Interviewer: The target is an archaeal type II toxin-antitoxin system mRNA interferase toxin of the RelE/StbE family: MMNWEISVTEEFSKQFKKHRKDGEFVKALDRKIERLKENPHSVGDRLSGNLHGYKSTRITGKLRLIFKIVLDKNEVQLTAIDHRKFDYDRFNFT

The starting nanobody, numbered sequentially along its chain, is: EVQLVESGGGLVQAGGSLRLSCVASGIINVFILAAWYRQPPGNERDWVATIGPDGAGVADSVKGRFTVSRDNAKNTLYLQMNSLEPEDTATYYCWDLRRSIWGQGTLVTVSS

Folding the sequences together gives this model.
């Protein structure tokens, strides 16, 4: 059995700060990471456009986890947390 | 199987200090984003401190009194608690994002 390693970006860490007091958010994120470690390909949906190569999955409400599967490292990179279904606008405006 | 084990809790008089430890079992891995939460008796679990890639932070109620740190060579997360107050009485839990687990908790009781 091969579990996937987890890494985070500074952007993910900054966004996590906005939700760290929310116990339901942390619980939901924790459960999602467990699934990612087991099989990240079965989690969420592929993104397109300037986020090609990334996937997203819902955490709670409208909050989504943006992540990337890094095959040669057997690793899932947690890239961002975003409020909107259309993550394209967030990365294009900056 | 990976577990987080908190220790260092106990009974202390107000104004005292304690250092909590959270030791991760298994193969030594870095703590990349980890946190301390606490649950006062009869209340919800509250955020206390977080340490991650962009540094460390603590809740306003403990600022200046509590410090979070890590020693990844020992697979251990620490919470240094100074100037303890009765309101700090709670079960303290560590959480590790990378391992996707919570510890079982260590009780801290601060008497007046």
């Amino acid at each position: 059995m091969m579990n996937w390693e987890i890494s985070v970006t500074e952007e993910f860490s900054k966004q996590f700060k906005k939700h760290r007091k929310d116990g339901e958010f942390v619980k939901a994120l924790d459960r999602k990471i467990e699934r990612l470690k087991e099989n990240p390909h079965s989690v969420g949906d592929r993104l397109s456009g300037n986020l090609h190569g990334y996937k997203s999955t819902r955490i709670t409400g409208k909050l989504r986890l943006i992540f990337k599967i890094v095959l040669d490292k057997n690793e899932v990179q947690l890239t961002a947390i975003d409020h909107r279904k259309f993550d394209y606008d967030r990365f294009n405006f900056t | 199987e990976v577990q987080l084990v908190e220790s260092g809790g106990g009974l202390v008089q107000a104004g005292g200090s304690l250092r909590l430890s959270c030791v991760a079992s298994g193969i030594i891995n870095v703590f990349i984003l980890a946190a301390w939460y606490r649950q006062p008796p009869g209340n919800e679990r509250d955020w206390v401190a977080t340490i991650g890639p962009d540094g460390a932070g603590v809740a306003d109620s403990v600022k200046g009194r509590f410090t979070v740190s890590r020693d990844n060579a020992k697979n251990t997360l620490y919470l240094q608690m100074n100037s303890l107050e009765p309101e700090d009485t709670a079960t303290y839990y560590c959480w590790d994002l990378r391992r996707s687990i919570w510890g079982q908790g260590t009780l801290v009781t601060v008497s007046s």

Designer: All structures and outcomes here are computed predictions, not measurements.

Interviewer: Is the binder predicted to bind better with I32T, in CDR1?

Designer: No, about the same. Isoleucine only grazes the target's V8, and so does threonine, so there seems little to gain or lose. The starting design remains the template, the best design so far, on which each step builds.

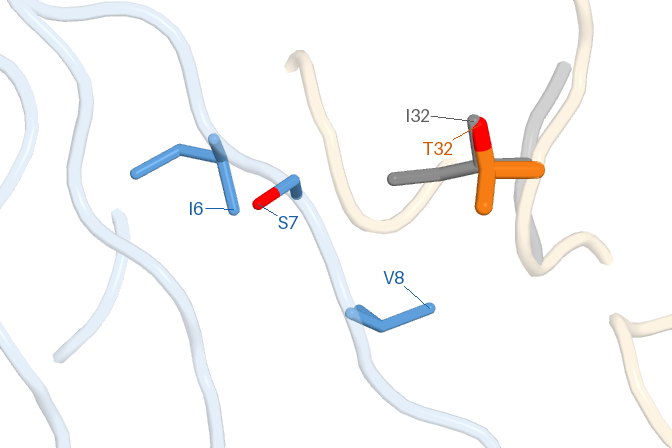
I32T is shown near target I6, S7 and V8, with the old side chain gray, the new one orange and target residues blue. Throughout, dashed lines are the polar contacts of just the one model drawn; a bond that most other predictions lack is treated as absent in the text.

Interviewer: Can L33T, next door, be regarded as beneficial?

Designer: No, it is predicted to be highly detrimental. Leucine rests against the target's helical residues F12 and F16, while threonine leaves the binder without a reliable placement. A shorter, more polar side chain probably cannot cover those rings.

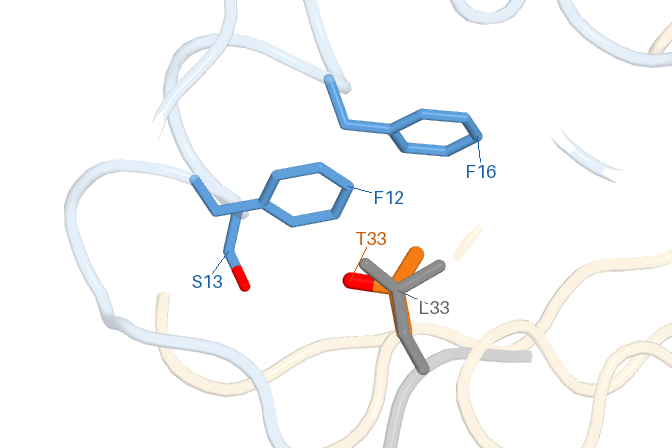
L33T is shown with target F12, S13 and F16.

Interviewer: Does L33F leave binding intact?

Designer: Yes, and it improves predicted binding. Phenylalanine keeps the contacts with target F12 and F16 and also reaches S13. Its broad ring plausibly fills this aromatic patch more fully. L33F joins the template.

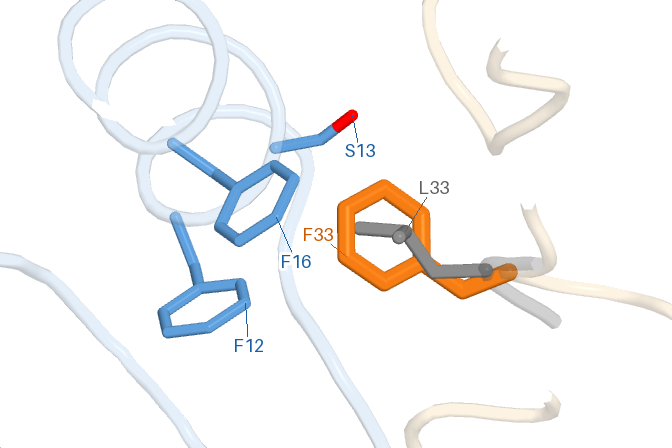
L33F is shown with target F12, S13 and F16.

Interviewer: Would you expect P53V, in CDR2, to help?

Designer: No, it should greatly hinder engagement. Proline lies against V8 on a target strand, and with valine no convincing complex emerges. Both are nonpolar, so proline's ring shape or its restraint of the loop may be what matters.

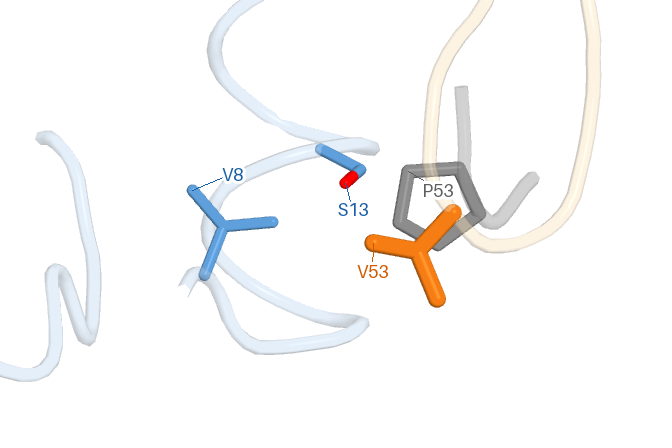
P53V is shown with target V8 and S13.

Interviewer: True or false: with S100T, in CDR3, the binder no longer binds as well as the template.

Designer: True, it is predicted to bind far less well. Serine hydrogen-bonds to the backbone and side chain of target D30 and nestles against I33 and E34. Threonine retains a hydroxyl, yet the binder's placement becomes uncertain. Its extra methyl may keep that hydroxyl from settling against the helix.

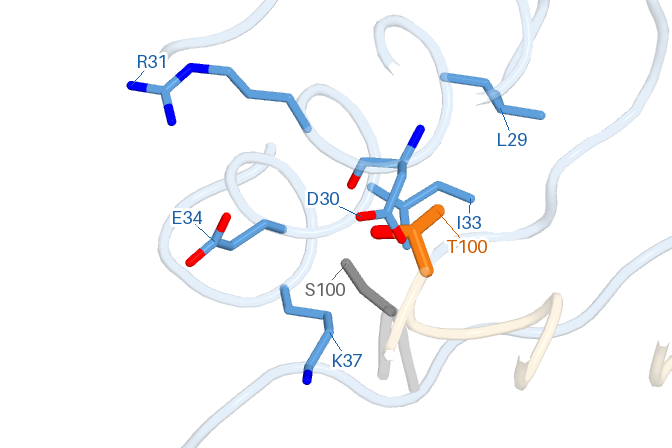
S100T is overlaid on the earlier design's pose, near target D30, I33, E34 and K37.

Interviewer: Is W95V, also in CDR3, likely to make the binder stickier?

Designer: No, it is expected to be much less sticky. Tryptophan spans target F16, V26 and D30 and hydrogen-bonds to D30. The valine variant has no dependable bound arrangement, probably because valine has neither that reach nor a side-chain hydrogen-bond donor.

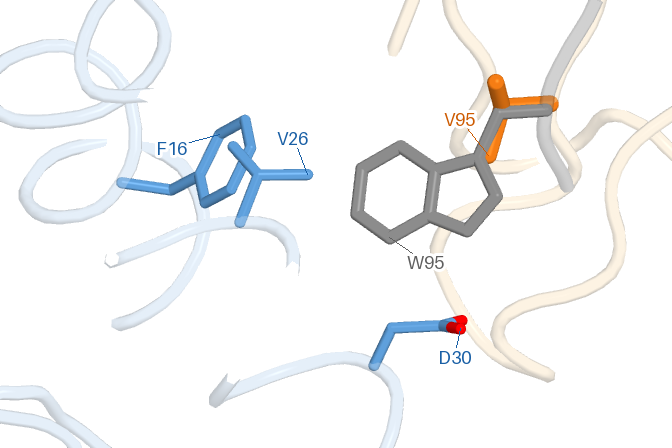
W95V is overlaid on the earlier design's pose, near target F16, V26 and D30.

Interviewer: Does the binder bind better with T50D, in CDR2?

Designer: Yes, better, in the prediction. Threonine only brushes the target's loop residue R20. Aspartate lies against it and forms salt bridges with both R20 and K17, so a negative charge appears to suit this basic patch. Elsewhere, the backbone of binder G55 gains a hydrogen bond to target K17, while binder F33 loses contact with target F12. T50D is carried forward.

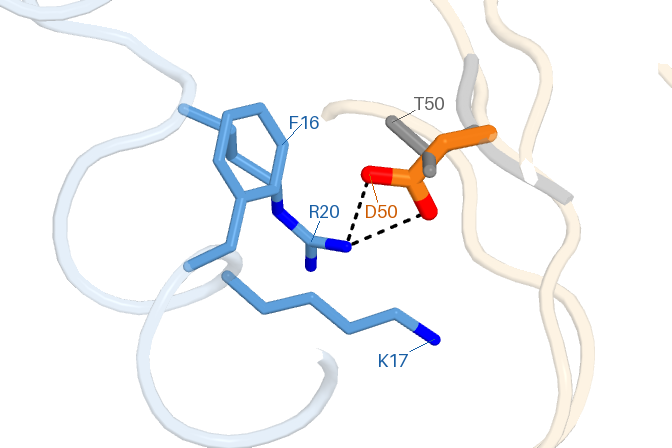
T50D is shown with target F16, K17 and R20.

Interviewer: Can P53E be regarded as beneficial for engagement?

Designer: No, it is computed to be detrimental. Glutamate gives up proline's contact with target V8 and finds no lasting partner. Binder D54 also loses its packing against target K17, binder G55 its hydrogen bond to that lysine, and binder S100 its contact with target E34. As with valine, removing proline may unsettle the loop.

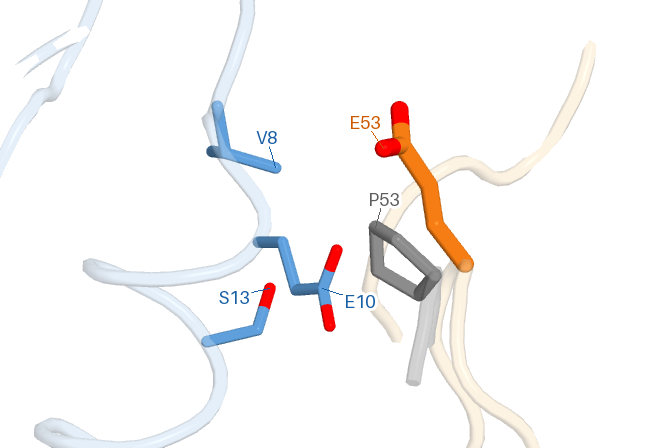
P53E is shown with target V8, E10 and S13.

Interviewer: Does I101K, in CDR3, leave binding intact?

Designer: No, it severely impairs predicted binding. Neither residue consistently touches the target, so the effect looks indirect. Binder S100 trades its hydrogen bonds to target D30 for bonding to E34, and binder Y37 leaves target V26. Binder R98 gains a salt bridge to target E5 and a backbone hydrogen bond to K37, but these apparently do not compensate. Isoleucine may help hold CDR3 in shape.

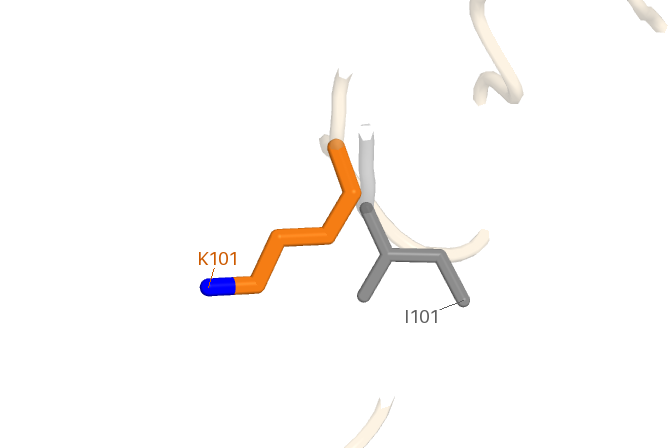
I101K is shown, with no target residue close enough to draw.

Interviewer: Would you expect V30A, in CDR1, to help the binder engage?

Designer: Yes, it is expected to help. Neither valine nor alanine has a stable contact with the target, so direct contacts do not explain the gain. However, binder F33 regains target F12, and binder R98 now reaches target V8. Perhaps the smaller side chain lets the loops settle more favorably. V30A enters the template.

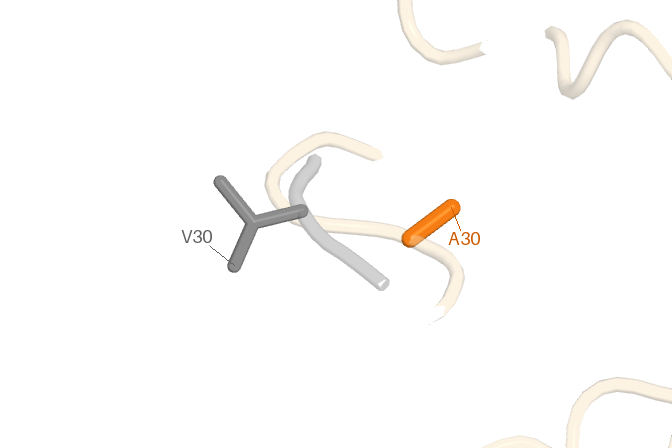
V30A is shown, with no target residue near enough to include.

Interviewer: True or false: with S100N, the binder no longer binds as well as the template.

Designer: True, modelled binding is far weaker. Asparagine keeps the hydrogen bonds to target D30, bonds to E34 as well, and presses against D30 and I33. But binder W95 loses its hydrogen bond and packing with target D30, and binder R98 stops packing against target I6. The larger side chain may make its contacts at its neighbors' expense.

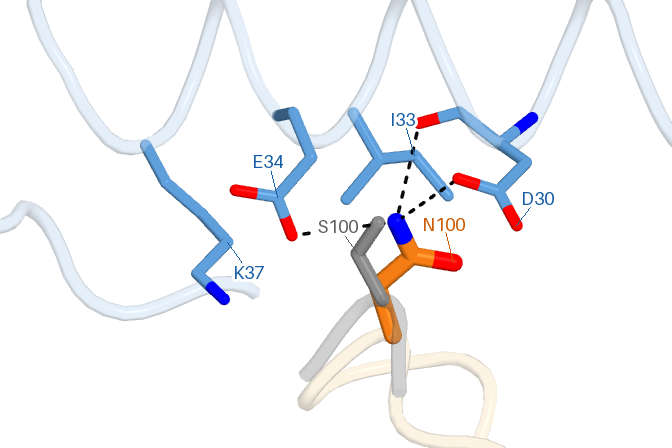
S100N is shown with target D30, I33, E34 and K37.

Interviewer: Is D54S, in CDR2, likely to make the binder stickier?

Designer: No, predicted binding is about unchanged. Aspartate hydrogen-bonds to target S13, lies along S13, K14 and K17, and forms a salt bridge with K17. Serine instead hydrogen-bonds to K17 through its backbone and side chain, which may be a roughly even exchange. The template keeps D54.

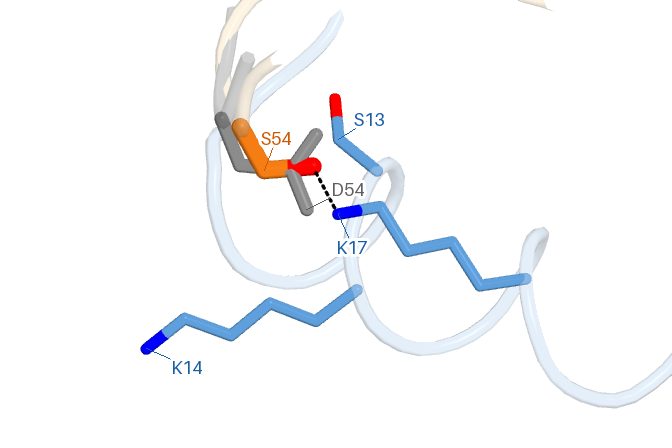
D54S is shown with target S13, K14 and K17.

Interviewer: Does the binder bind better with W95Q?

Designer: No, it is predicted to bind far worse. Where tryptophan covers target F16, V26 and D30, glutamine merely skims D30. Binder Y37 also loses target V26, and binder L97 loses target F12 and I33. Salt bridges appear from binder D50 to target K17 and from binder R99 to target E5, without rescuing the design. Together with the valine result, this suggests that the large ring supports the surrounding hydrophobic contacts.

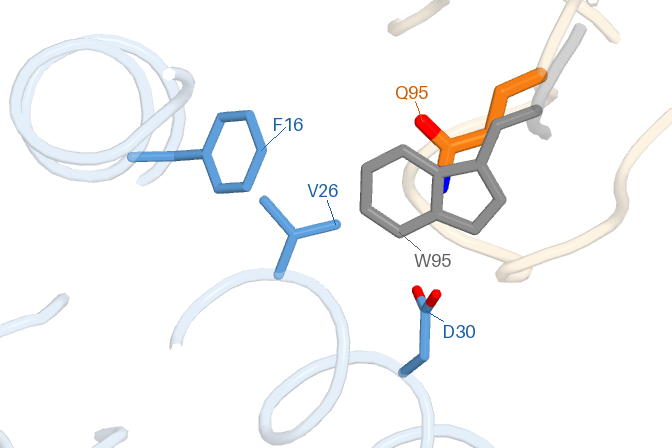
W95Q is shown with target F16, V26 and D30.

Interviewer: Can S100L be regarded as beneficial?

Designer: No, it is predicted to be strongly detrimental, with no trustworthy placement on the target. Leucine lacks the hydroxyl that serine offers target D30, and is probably too bulky this close to the helix.

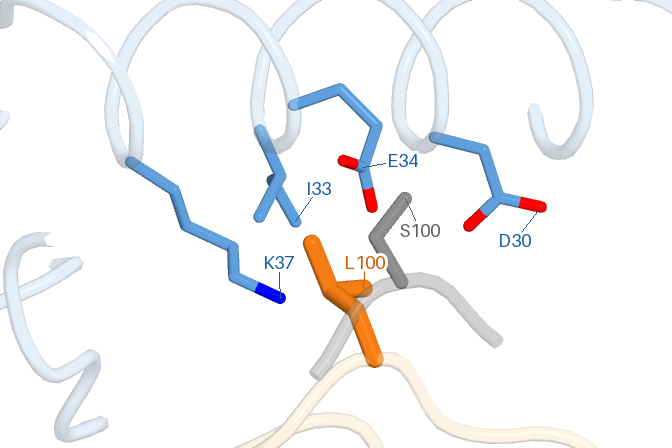
S100L is shown with target D30, I33, E34 and K37.

Interviewer: Does S100T leave binding intact now that the template carries T50D and V30A?

Designer: No, it again impairs predicted binding, though by a smaller margin. This time threonine sits against target D30, I33 and E34, but hydrogen-bonds to K37 instead of D30. Binder W102 also loses its hydrogen bond to target D30, and binder R98 its contact with target V8. That fits the idea that the added methyl disturbs the geometry around D30.

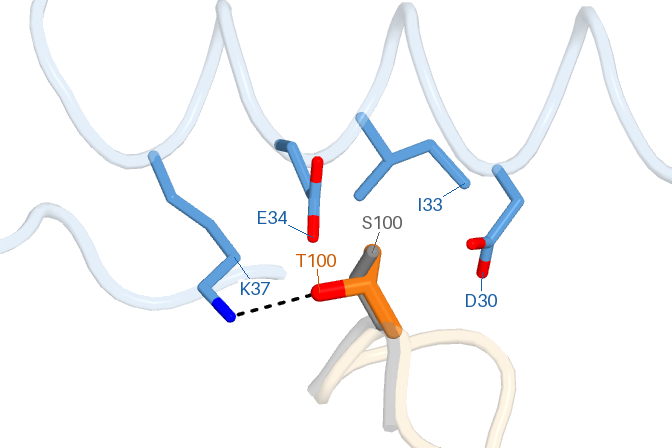
S100T is shown with target D30, I33, E34 and K37.

Interviewer: Would you expect S100G to help?

Designer: No, it is expected to hinder engagement greatly. Glycine loses serine's hydrogen bonds and makes only faint contact with target D30 and I33, while binder R98 no longer packs against target I6. Small size alone seems insufficient, and the hydroxyl probably matters too.

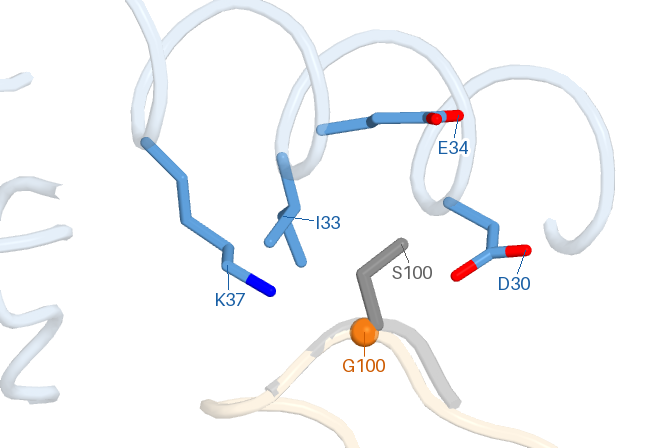
S100G is shown with target D30, I33, E34 and K37.

Interviewer: Which design comes out best overall?

Designer: The one carrying V30A, L33F and T50D. It is predicted to bind far better than the starting design, with a confidently modelled interface: EVQLVESGGGLVQAGGSLRLSCVASGIINAFIFAAWYRQPPGNERDWVADIGPDGAGVADSVKGRFTVSRDNAKNTLYLQMNSLEPEDTATYYCWDLRRSIWGQGTLVTVSS

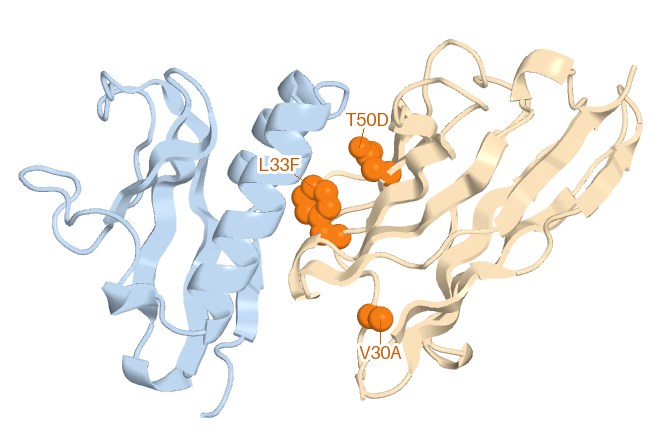
The final complex is shown with the target pale blue, the binder pale orange and the side chains from V30A, L33F and T50D as orange spheres.

Interviewer: What does this target want from a binder?

Designer: The predictions favor broad nonpolar cover for the target's V8, F12, F16, V26 and I33. On the binder, that means aromatic rings at F33 and W95, with proline at 53. Binder L97 and R98 and framework residues Y37, W47 and W102 also line the interface, though no step tests them.

Around that center, they favor an acidic residue at binder position 50 facing target R20, and serine's small hydroxyl at 100 facing target D30. Binder position 54 accepts aspartate or serine. Away from direct contact, alanine is preferred to valine at binder position 30, and isoleucine to lysine at 101.

They argue against shrinking binder residues 33 or 95, replacing P53, or making S100 larger or smaller. Extra polar contacts are a poor trade when they cost the hydrophobic packing or the hydrogen bonds around target D30.